# Reading a minibinder interface on a 2'-5' RNA ligase superfamily protein

The surface this binder covers combines aromatic side chains, prolines and arginines, spread over loops, strands and a helical segment. It belongs to a 2'-5' RNA ligase superfamily protein from Chitinophaga, possibly one domain of it. The 68-residue binder meets it mainly through its second and third helices and its tail. All structures and outcomes here are computed, so every change in binding is a prediction rather than a measurement.

Target: MDPLPSLIVTLQMDDAAQAFFNAQRVRYYPAYANRVAAHLTLFHYLPENQSVVRATLAAQAAMPVFDLEVTGLFNMGKGLAYTLQSNVLAQWHKNLQQSLAPWLIPRDRQPLWPHVTIQQRVTTYKATQLQRQLEQDFQPFTVQAMGICGWHYQQGAWTAAGAWAFGKKQA

Starting binder: MTIEELHREAVAEIRRLLAAGDRDAARRAYDEFYDKLSEVPVEGNEEAIRARHLAYGDVFFELEGVDM

Co-folded model of the target and the binder:
């Protein structure tokens, strides 16, 4: 019997945003390395042998959907990401870190840097050229956070392992 | 050590050890890097926060061959 994989947790974005970022990865991410859909990672590792982890995720999803602003592009050296900003996301993630503190690895205790990677594993020249290309026409735009997605990582693949929807947006 | 120095040294060492076929040593080099990187203070420094995020992911790729 294989051991249960660790849980990766990402922010669920609205369908239009997800489709946009996925298309960016199809276009710009080298095909051999483009193994997962576009994502905004919240936690890289949570233990599956602690049932309180999933209970906490479910409890913390009891909140309204909210907006994020896609603010620009960030050159990762050998890749490129869109950056996002939301005060709601920042505070919610910090609260979730506090609730999950006993189970966080060091990588997941750092302040969230919200980003969606659309290119990696290219030369610095190629990443810089893509940044210039995309920045020429870039205007900030809004996407919605719809919930939390969970995944298992096994040998370079992500398999769906849970989803927790946010509620309706407050007036 | 700076985040950049830790990152560069870990990538070079892990590549060398994997090329030599010594995956156990490459894992130990990764674990040492991970512990050192985790101790670098970044609070209040957005540039350092981003650099640490990137270093975690890039060095993991050197060991495992996948982006996470």
């Amino acid at each position: 019997m294989d051991p249960l994989p660790s849980l990766i947790v990402t922010l669920q974005m609205d369908d239009a945003a997800q489709a946009f970022f996925n298309a960016q990865r199809v276009r710009y991410y080298p095909a051999y390395a483009n193994r997962v859909a576009a994502h905004l990672t919240l936690f890289h590792y949570l233990p599956e042998n602690q049932s309180v982890v999933r209970a906490t995720l479910a409890a913390q999803a009891a909140m309204p959907v909210f907006d994020l602003e896609v603010t620009g592009l960030f050159n990762m050296g050998k890749g490129l990401a869109y950056t996002l900003q939301s005060n709601v996301l920042a505070q919610w993630h910090k609260n979730l870190q506090q609730s999950l503190a006993p189970w966080l690895i060091p990588r997941d205790r750092q302040p969230l840097w919200p980003h969606v990677t659309i290119q990696q594993r290219v030369t610095t020249y190629k990443a810089t050229q893509l940044q210039r290309q995309l920045e020429q026409d870039f205007q900030p735009f809004t996407v919605q956070a719809m919930g939390i997605c969970g995944w298992h990582y096994q040998q370079g693949a992500w398999t769906a392992a849970g989803a927790w929807a946010f509620g309706k947006k407050q007036a | 050590m700076t985040i950049e120095e830790l990152h560069r040294e870990a990538v070079a060492e892990i590549r060398r050890l994997l090329a030599a076929g010594d995956r156990d040593a490459a894992r130990r080099a990764y674990d040492e890097f991970y512990d050192k990187l985790s101790e670098v203070p970044v609070e209040g420094n957005e540039e350092a926060i981003r650099a640490r995020h990137l270093a975690y992911g890039d060095v993991f790729f050197e060991l495992e061959g996948v982006d996470m």

Each candidate is built on, and compared with, the current lead, initially the starting binder.

## 1. Tyr56→Phe

The binder's Tyr56, in helix 3, rests against the target's Arg107 and Gln110. Removing its hydroxyl is expected to hurt. Phe56 finds no lasting contact, the binder shifts, and its Tyr34 and His53 lose hydrogen bonds. The hydroxyl may help seat the ring among these polar neighbours.

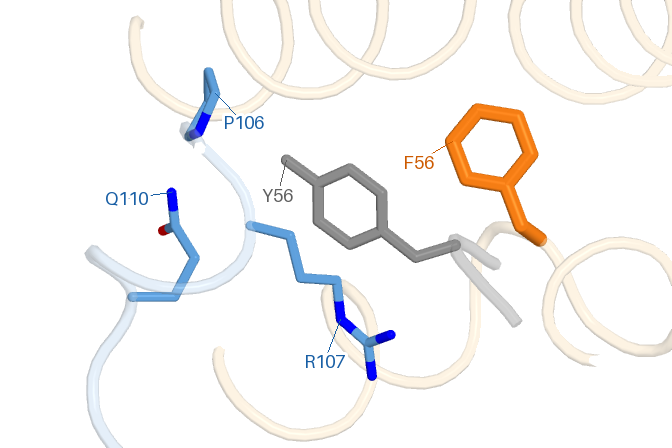
Tyr56→Phe beside target Pro106, Arg107 and Gln110, with the old side chain gray, the new one orange and target residues blue. In every panel, a dashed line is a polar contact in that particular model; the description keeps to bonds found in a majority of the models.

## 2. Arg50→Asn

Arg50, also in helix 3, lies against the target's Phe74 and Trp113. With asparagine, predicted affinity is far lower. No reliable binding arrangement emerges, so contacts cannot be assigned. A short, neutral amide is probably a poor substitute for a long, positive side chain beside aromatic rings.

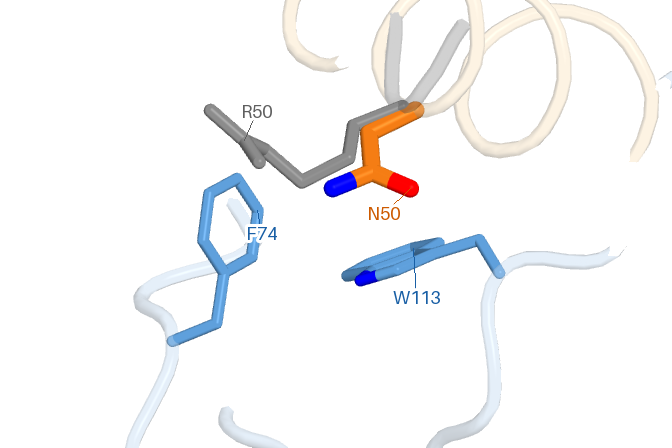
Arg50→Asn near target Phe74 and Trp113, with the variant laid onto the earlier design's pose.

## 3. Arg52→Tyr

The binder's Arg52, in helix 3, hydrogen-bonds to the target's Gln110. The modelled interface deteriorates with tyrosine here. Tyr52 keeps that bond and adds one to the backbone of target Pro106, but the binder's His53 and Tyr56 lose contact with Gln110. The ring may gain its contacts at its neighbours' expense.

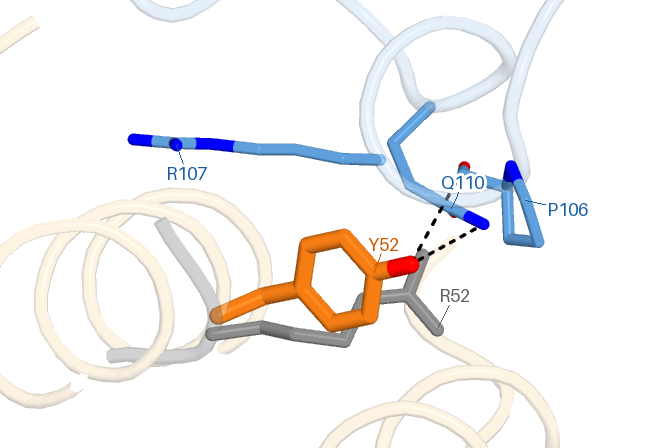
Arg52→Tyr with target Pro106, Arg107 and Gln110.

## 4. Phe61→Ile

Late in helix 3, Phe61 leans on the target's Arg121. This candidate is predicted to bind more tightly and becomes the current lead. Ile61 touches both Gln120 and Arg121, and the binder's Glu64 gains contact with target Tyr153. A compact, branched side chain may fit better, even though binder Asp58 and Asp67 lose their salt bridges to Arg121.

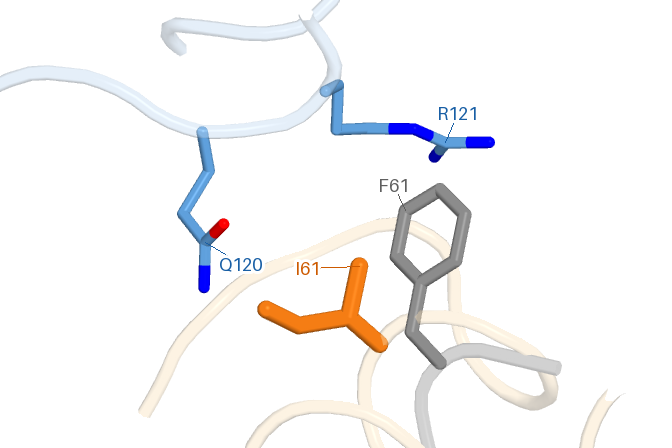
Phe61→Ile against target Gln120 and Arg121.

## 5. Arg50→Ala

Alanine cuts down to a methyl group the arginine that covers target Phe74 and Trp113. The replacement is expected to hurt badly. Ala50 still touches both rings, so contact alone is not enough. The lost length, the lost charge, or both probably matter.

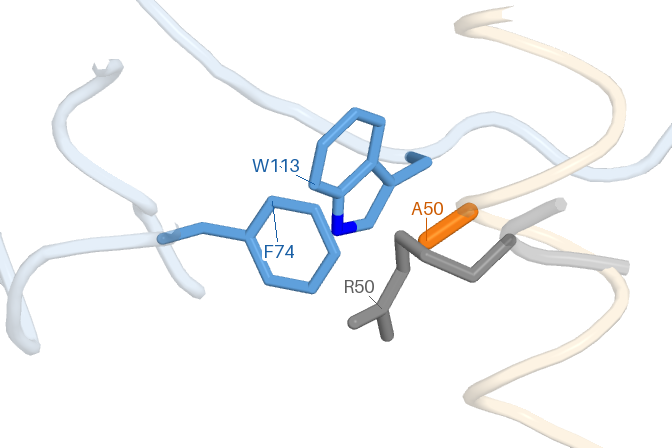
Arg50→Ala beside target Phe74 and Trp113.

## 6. His53→Leu

His53, in helix 3, sits against the target's Gln110 and Trp113 and hydrogen-bonds to Gln110 and the Pro111 backbone. Predicted affinity is lower with leucine. Leu53 retains only the Trp113 contact. Its side chain cannot form hydrogen bonds, which likely leaves this loop's polar groups less well satisfied.

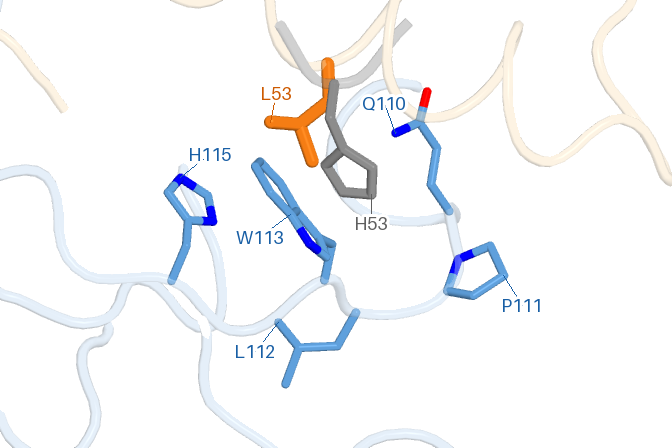
His53→Leu among target Gln110, Pro111, Leu112, Trp113 and His115.

## 7. Arg52→Lys

In the current lead, Arg52 both hydrogen-bonds to and rests on target Gln110. With lysine the modelled interface improves, and Lys52 is carried forward alongside Ile61. It keeps both interactions, and the binder's Ile49 regains contact with target Pro111, although His53 lets go of Gln110. A slimmer positive group may fit more easily, but the contacts do not clearly explain the gain.

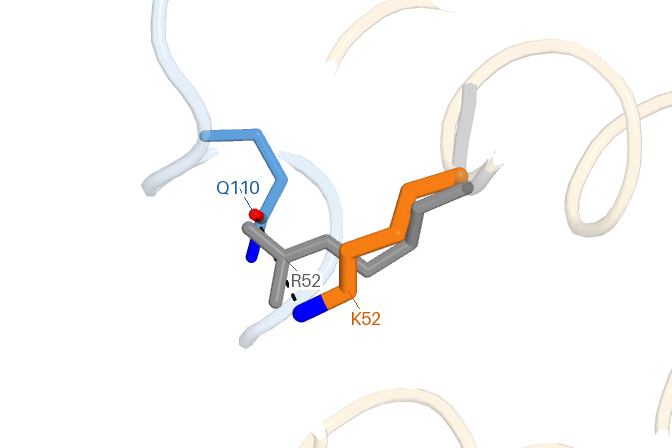
Arg52→Lys next to target Gln110.

## 8. Arg50→Lys

The same exchange now falls on the arginine facing target Phe74 and Trp113. Predicted affinity is essentially unchanged, and the lead keeps Arg50. Lys50 lies against both rings too. Set beside asparagine and alanine, this suggests a need for a long, positive side chain, which can offer aromatic rings both hydrocarbon contact and cation–π attraction.

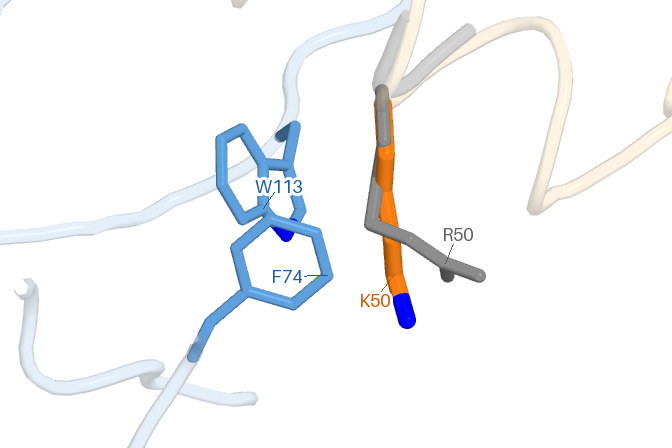
Arg50→Lys against target Phe74 and Trp113.

## 9. His53→Tyr/Val66→Asp

His53 now touches target Trp113 and hydrogen-bonds to the Pro111 backbone, while Val66, in the binder's tail, contacts target Arg35, Tyr153 and Gly156. The pair is predicted to bind far more weakly. Tyr53 reaches target Leu112, Trp113 and His115 and bonds to the Trp113 backbone instead. Asp66 forms a salt bridge with Arg35 but gives up valine's packing. Either the larger ring or the new charge could be responsible.

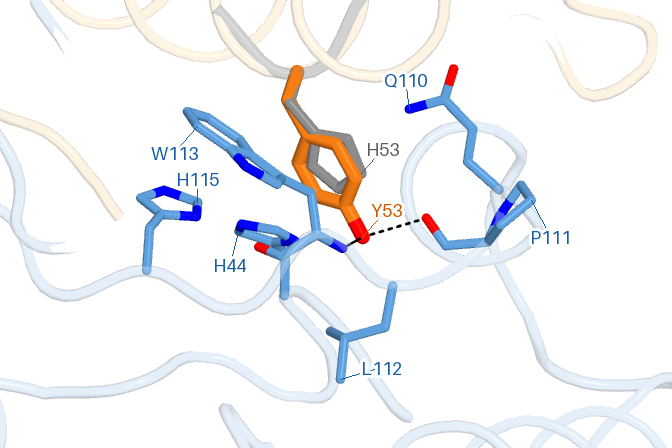
His53→Tyr with target His44, Gln110, Pro111, Leu112, Trp113 and His115.

## 10. Ile49→Lys

Ile49, early in helix 3, presses on the target's Pro111. The modelled interface deteriorates sharply with lysine. Lys49 only grazes target Gln110 and Pro111. Proline's ring offers a small nonpolar surface, probably better matched by a branched hydrocarbon than by a flexible, charged chain.

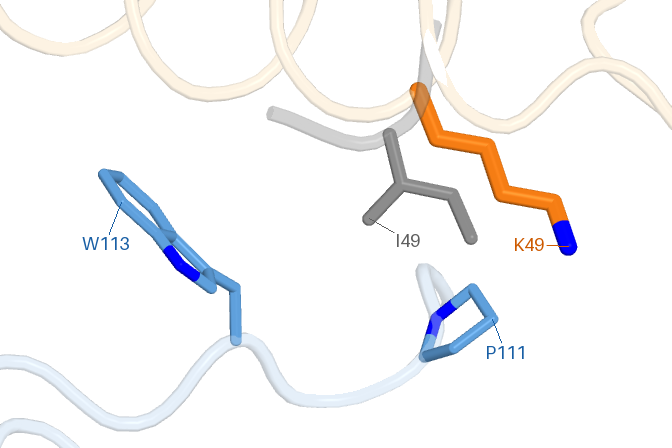
Ile49→Lys near target Pro111 and Trp113.

## 11. Ser38→Val/Asp67→Trp

Ser38, in helix 2, touches target Pro106. The tail's Asp67 forms a salt bridge with target Arg25, and both hydrogen-bonds to and rests on Tyr29. Together the replacements are expected to hurt greatly. Val38 keeps the proline contact, whereas Trp67 loses the aspartate's partners and merely brushes target Trp158. That makes the tail change the likelier cause, though neither is tested alone.

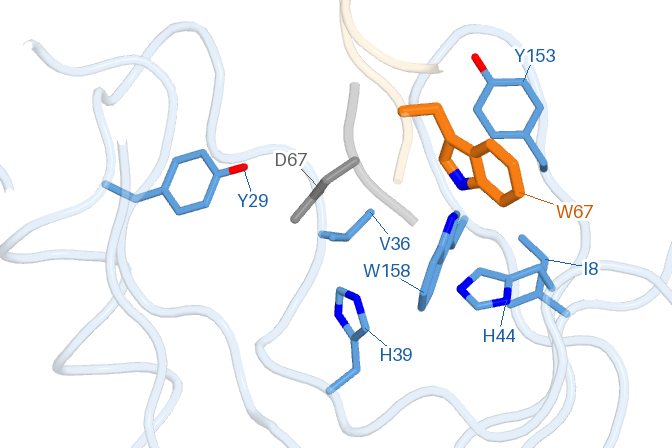
Asp67→Trp among target Ile8, Tyr29, Val36, His39, His44, Tyr153 and Trp158.

## 12. Arg15→Glu/Lys52→Tyr

Arg15, in helix 1, sits near the like-charged Lys78 of the target, and Lys52 lies against and hydrogen-bonds to target Gln110. Predicted affinity is much lower for this candidate. Glu15 finds no stable partner despite its reversed charge, and Tyr52 keeps the Gln110 interactions. The contacts do not explain the drop. Tyrosine was also unfavorable alone in candidate 3, but Glu15 may contribute.

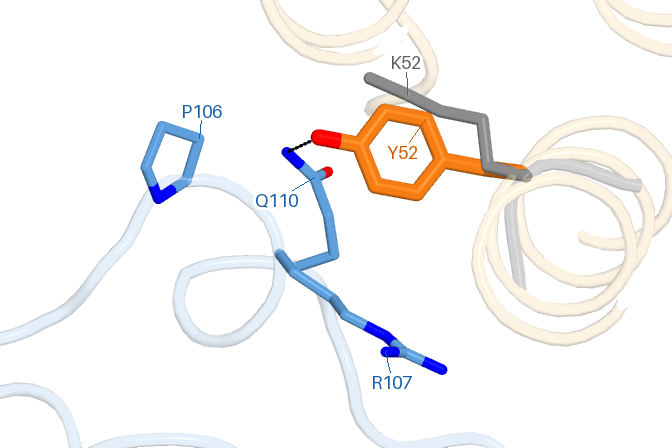
Lys52→Tyr beside target Pro106, Arg107 and Gln110.

## 13. Asp58→Tyr

Asp58, in helix 3, makes only glancing contact with target Gln120. Tyrosine leaves predicted affinity about level and is not kept. Tyr58 lies against target Met76 and Gln120, hydrogen-bonding to the former's backbone and to the latter. Meanwhile the binder's Asp67 and Met68 lose their bonds to target Arg25 and Thr41, which may cancel the gain.

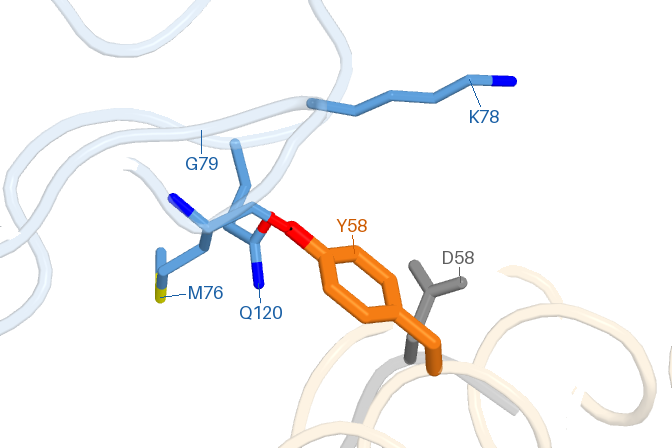
Asp58→Tyr with target Met76, Lys78, Gly79 and Gln120.

## 14. Tyr34→Phe/Asp58→Ser

Tyr34, in helix 2, covers target Pro106 and Arg107 and hydrogen-bonds to the Arg107 backbone, while Asp58 hardly reaches target Gln120. This combination is predicted to bind much more weakly. Phe34 keeps the packing but loses the hydrogen bond, and Ser58 has no consistent partner. The missing hydroxyl is a plausible cause, though Ser58 cannot be excluded.

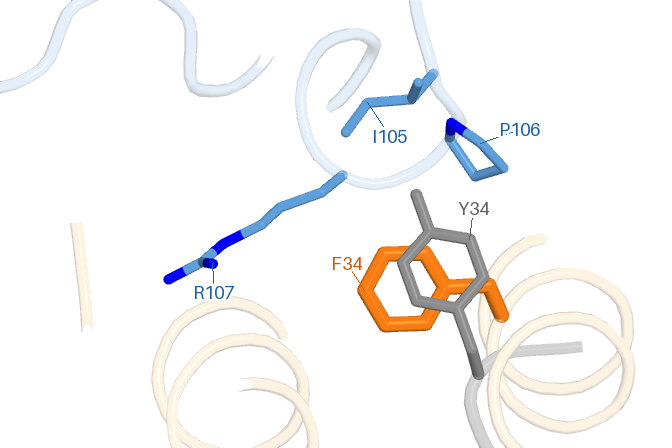
Tyr34→Phe against target Ile105, Pro106 and Arg107.

## 15. Arg50→Asn

Asparagine again replaces the arginine lying on target Phe74 and Trp113, now in a lead carrying Lys52 and Ile61. The modelled interface deteriorates severely. The binder adopts a different pose, with Asn50 hydrogen-bonded to the backbone of target Pro102. This supports the idea that a long, positive residue here helps hold the binder in place.

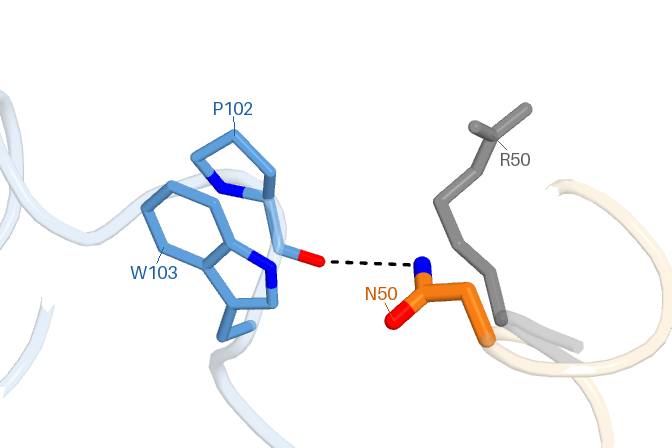
Arg50→Asn near target Pro102 and Trp103, with the old binder laid onto the new pose.

## 16. Tyr34→Gln/Phe60→Tyr

Tyr34 rests on target Pro106 and Arg107 and bonds to the Arg107 backbone, while the binder's Phe60 leans on target Tyr153. The pair is expected to help, and both replacements are kept. Gln34 preserves the Pro106 contact and the backbone bond, while Tyr60 only skims Arg107. The binder's Tyr56 gains a hydrogen bond to target Gln110, and His53 one to the Trp113 backbone. Position 34 may need a hydrogen-bonding group more than a ring, but neither replacement can be credited alone.

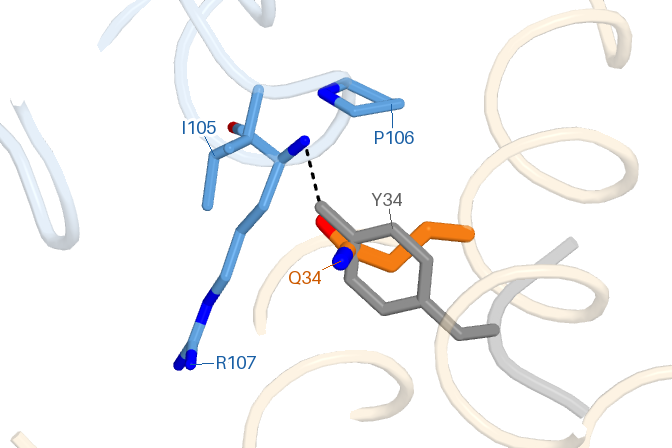
Tyr34→Gln beside target Ile105, Pro106 and Arg107.

## What the target wants

Candidate 16 is the best design overall, carrying Tyr34→Gln/Arg52→Lys/Phe60→Tyr/Phe61→Ile. It is predicted to bind far more tightly than the starting binder, and its interface is modelled with confidence.

Final binder: MTIEELHREAVAEIRRLLAAGDRDAARRAYDEFQDKLSEVPVEGNEEAIRAKHLAYGDVYIELEGVDM

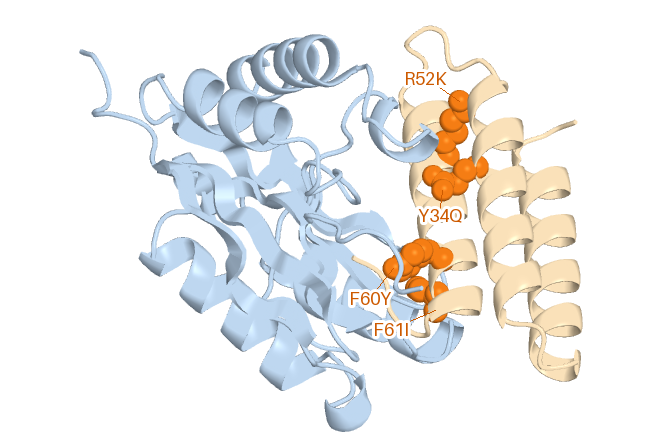
The whole final complex, with the target pale blue, the binder pale orange and side chains that differ from the start as orange spheres.

The predictions favor an interface carried by helix 3. Binder position 50 calls for arginine or lysine against target Phe74 and Trp113, beside the untested Leu54, which also touches Met76. Nonpolar Ile49 suits target Pro111, and Ile61 is preferred to phenylalanine near target Gln120.

Along the target's stretch from Pro106 to Trp113, the predictions favor side chains that can hydrogen-bond: Lys52 and Tyr56 to Gln110, His53 to the Pro111 and Trp113 backbones, and probably a donor at binder position 34 to the Arg107 backbone. In the tail, Asp67 pairs with target Arg107 and Met68 nestles against target Ile8, His44 and Trp158, though tail contacts vary between designs.

The replacements to avoid, on these predictions, are short neutral residues at binder position 50, lysine at 49, tyrosine at 52, leucine at 53 and phenylalanine at 56. Tyr53, Asp66, Trp67 and Phe34 are suspect, but appear only in pairs. Extra contacts, as with Tyr58, bring no predicted gain by themselves when others are lost.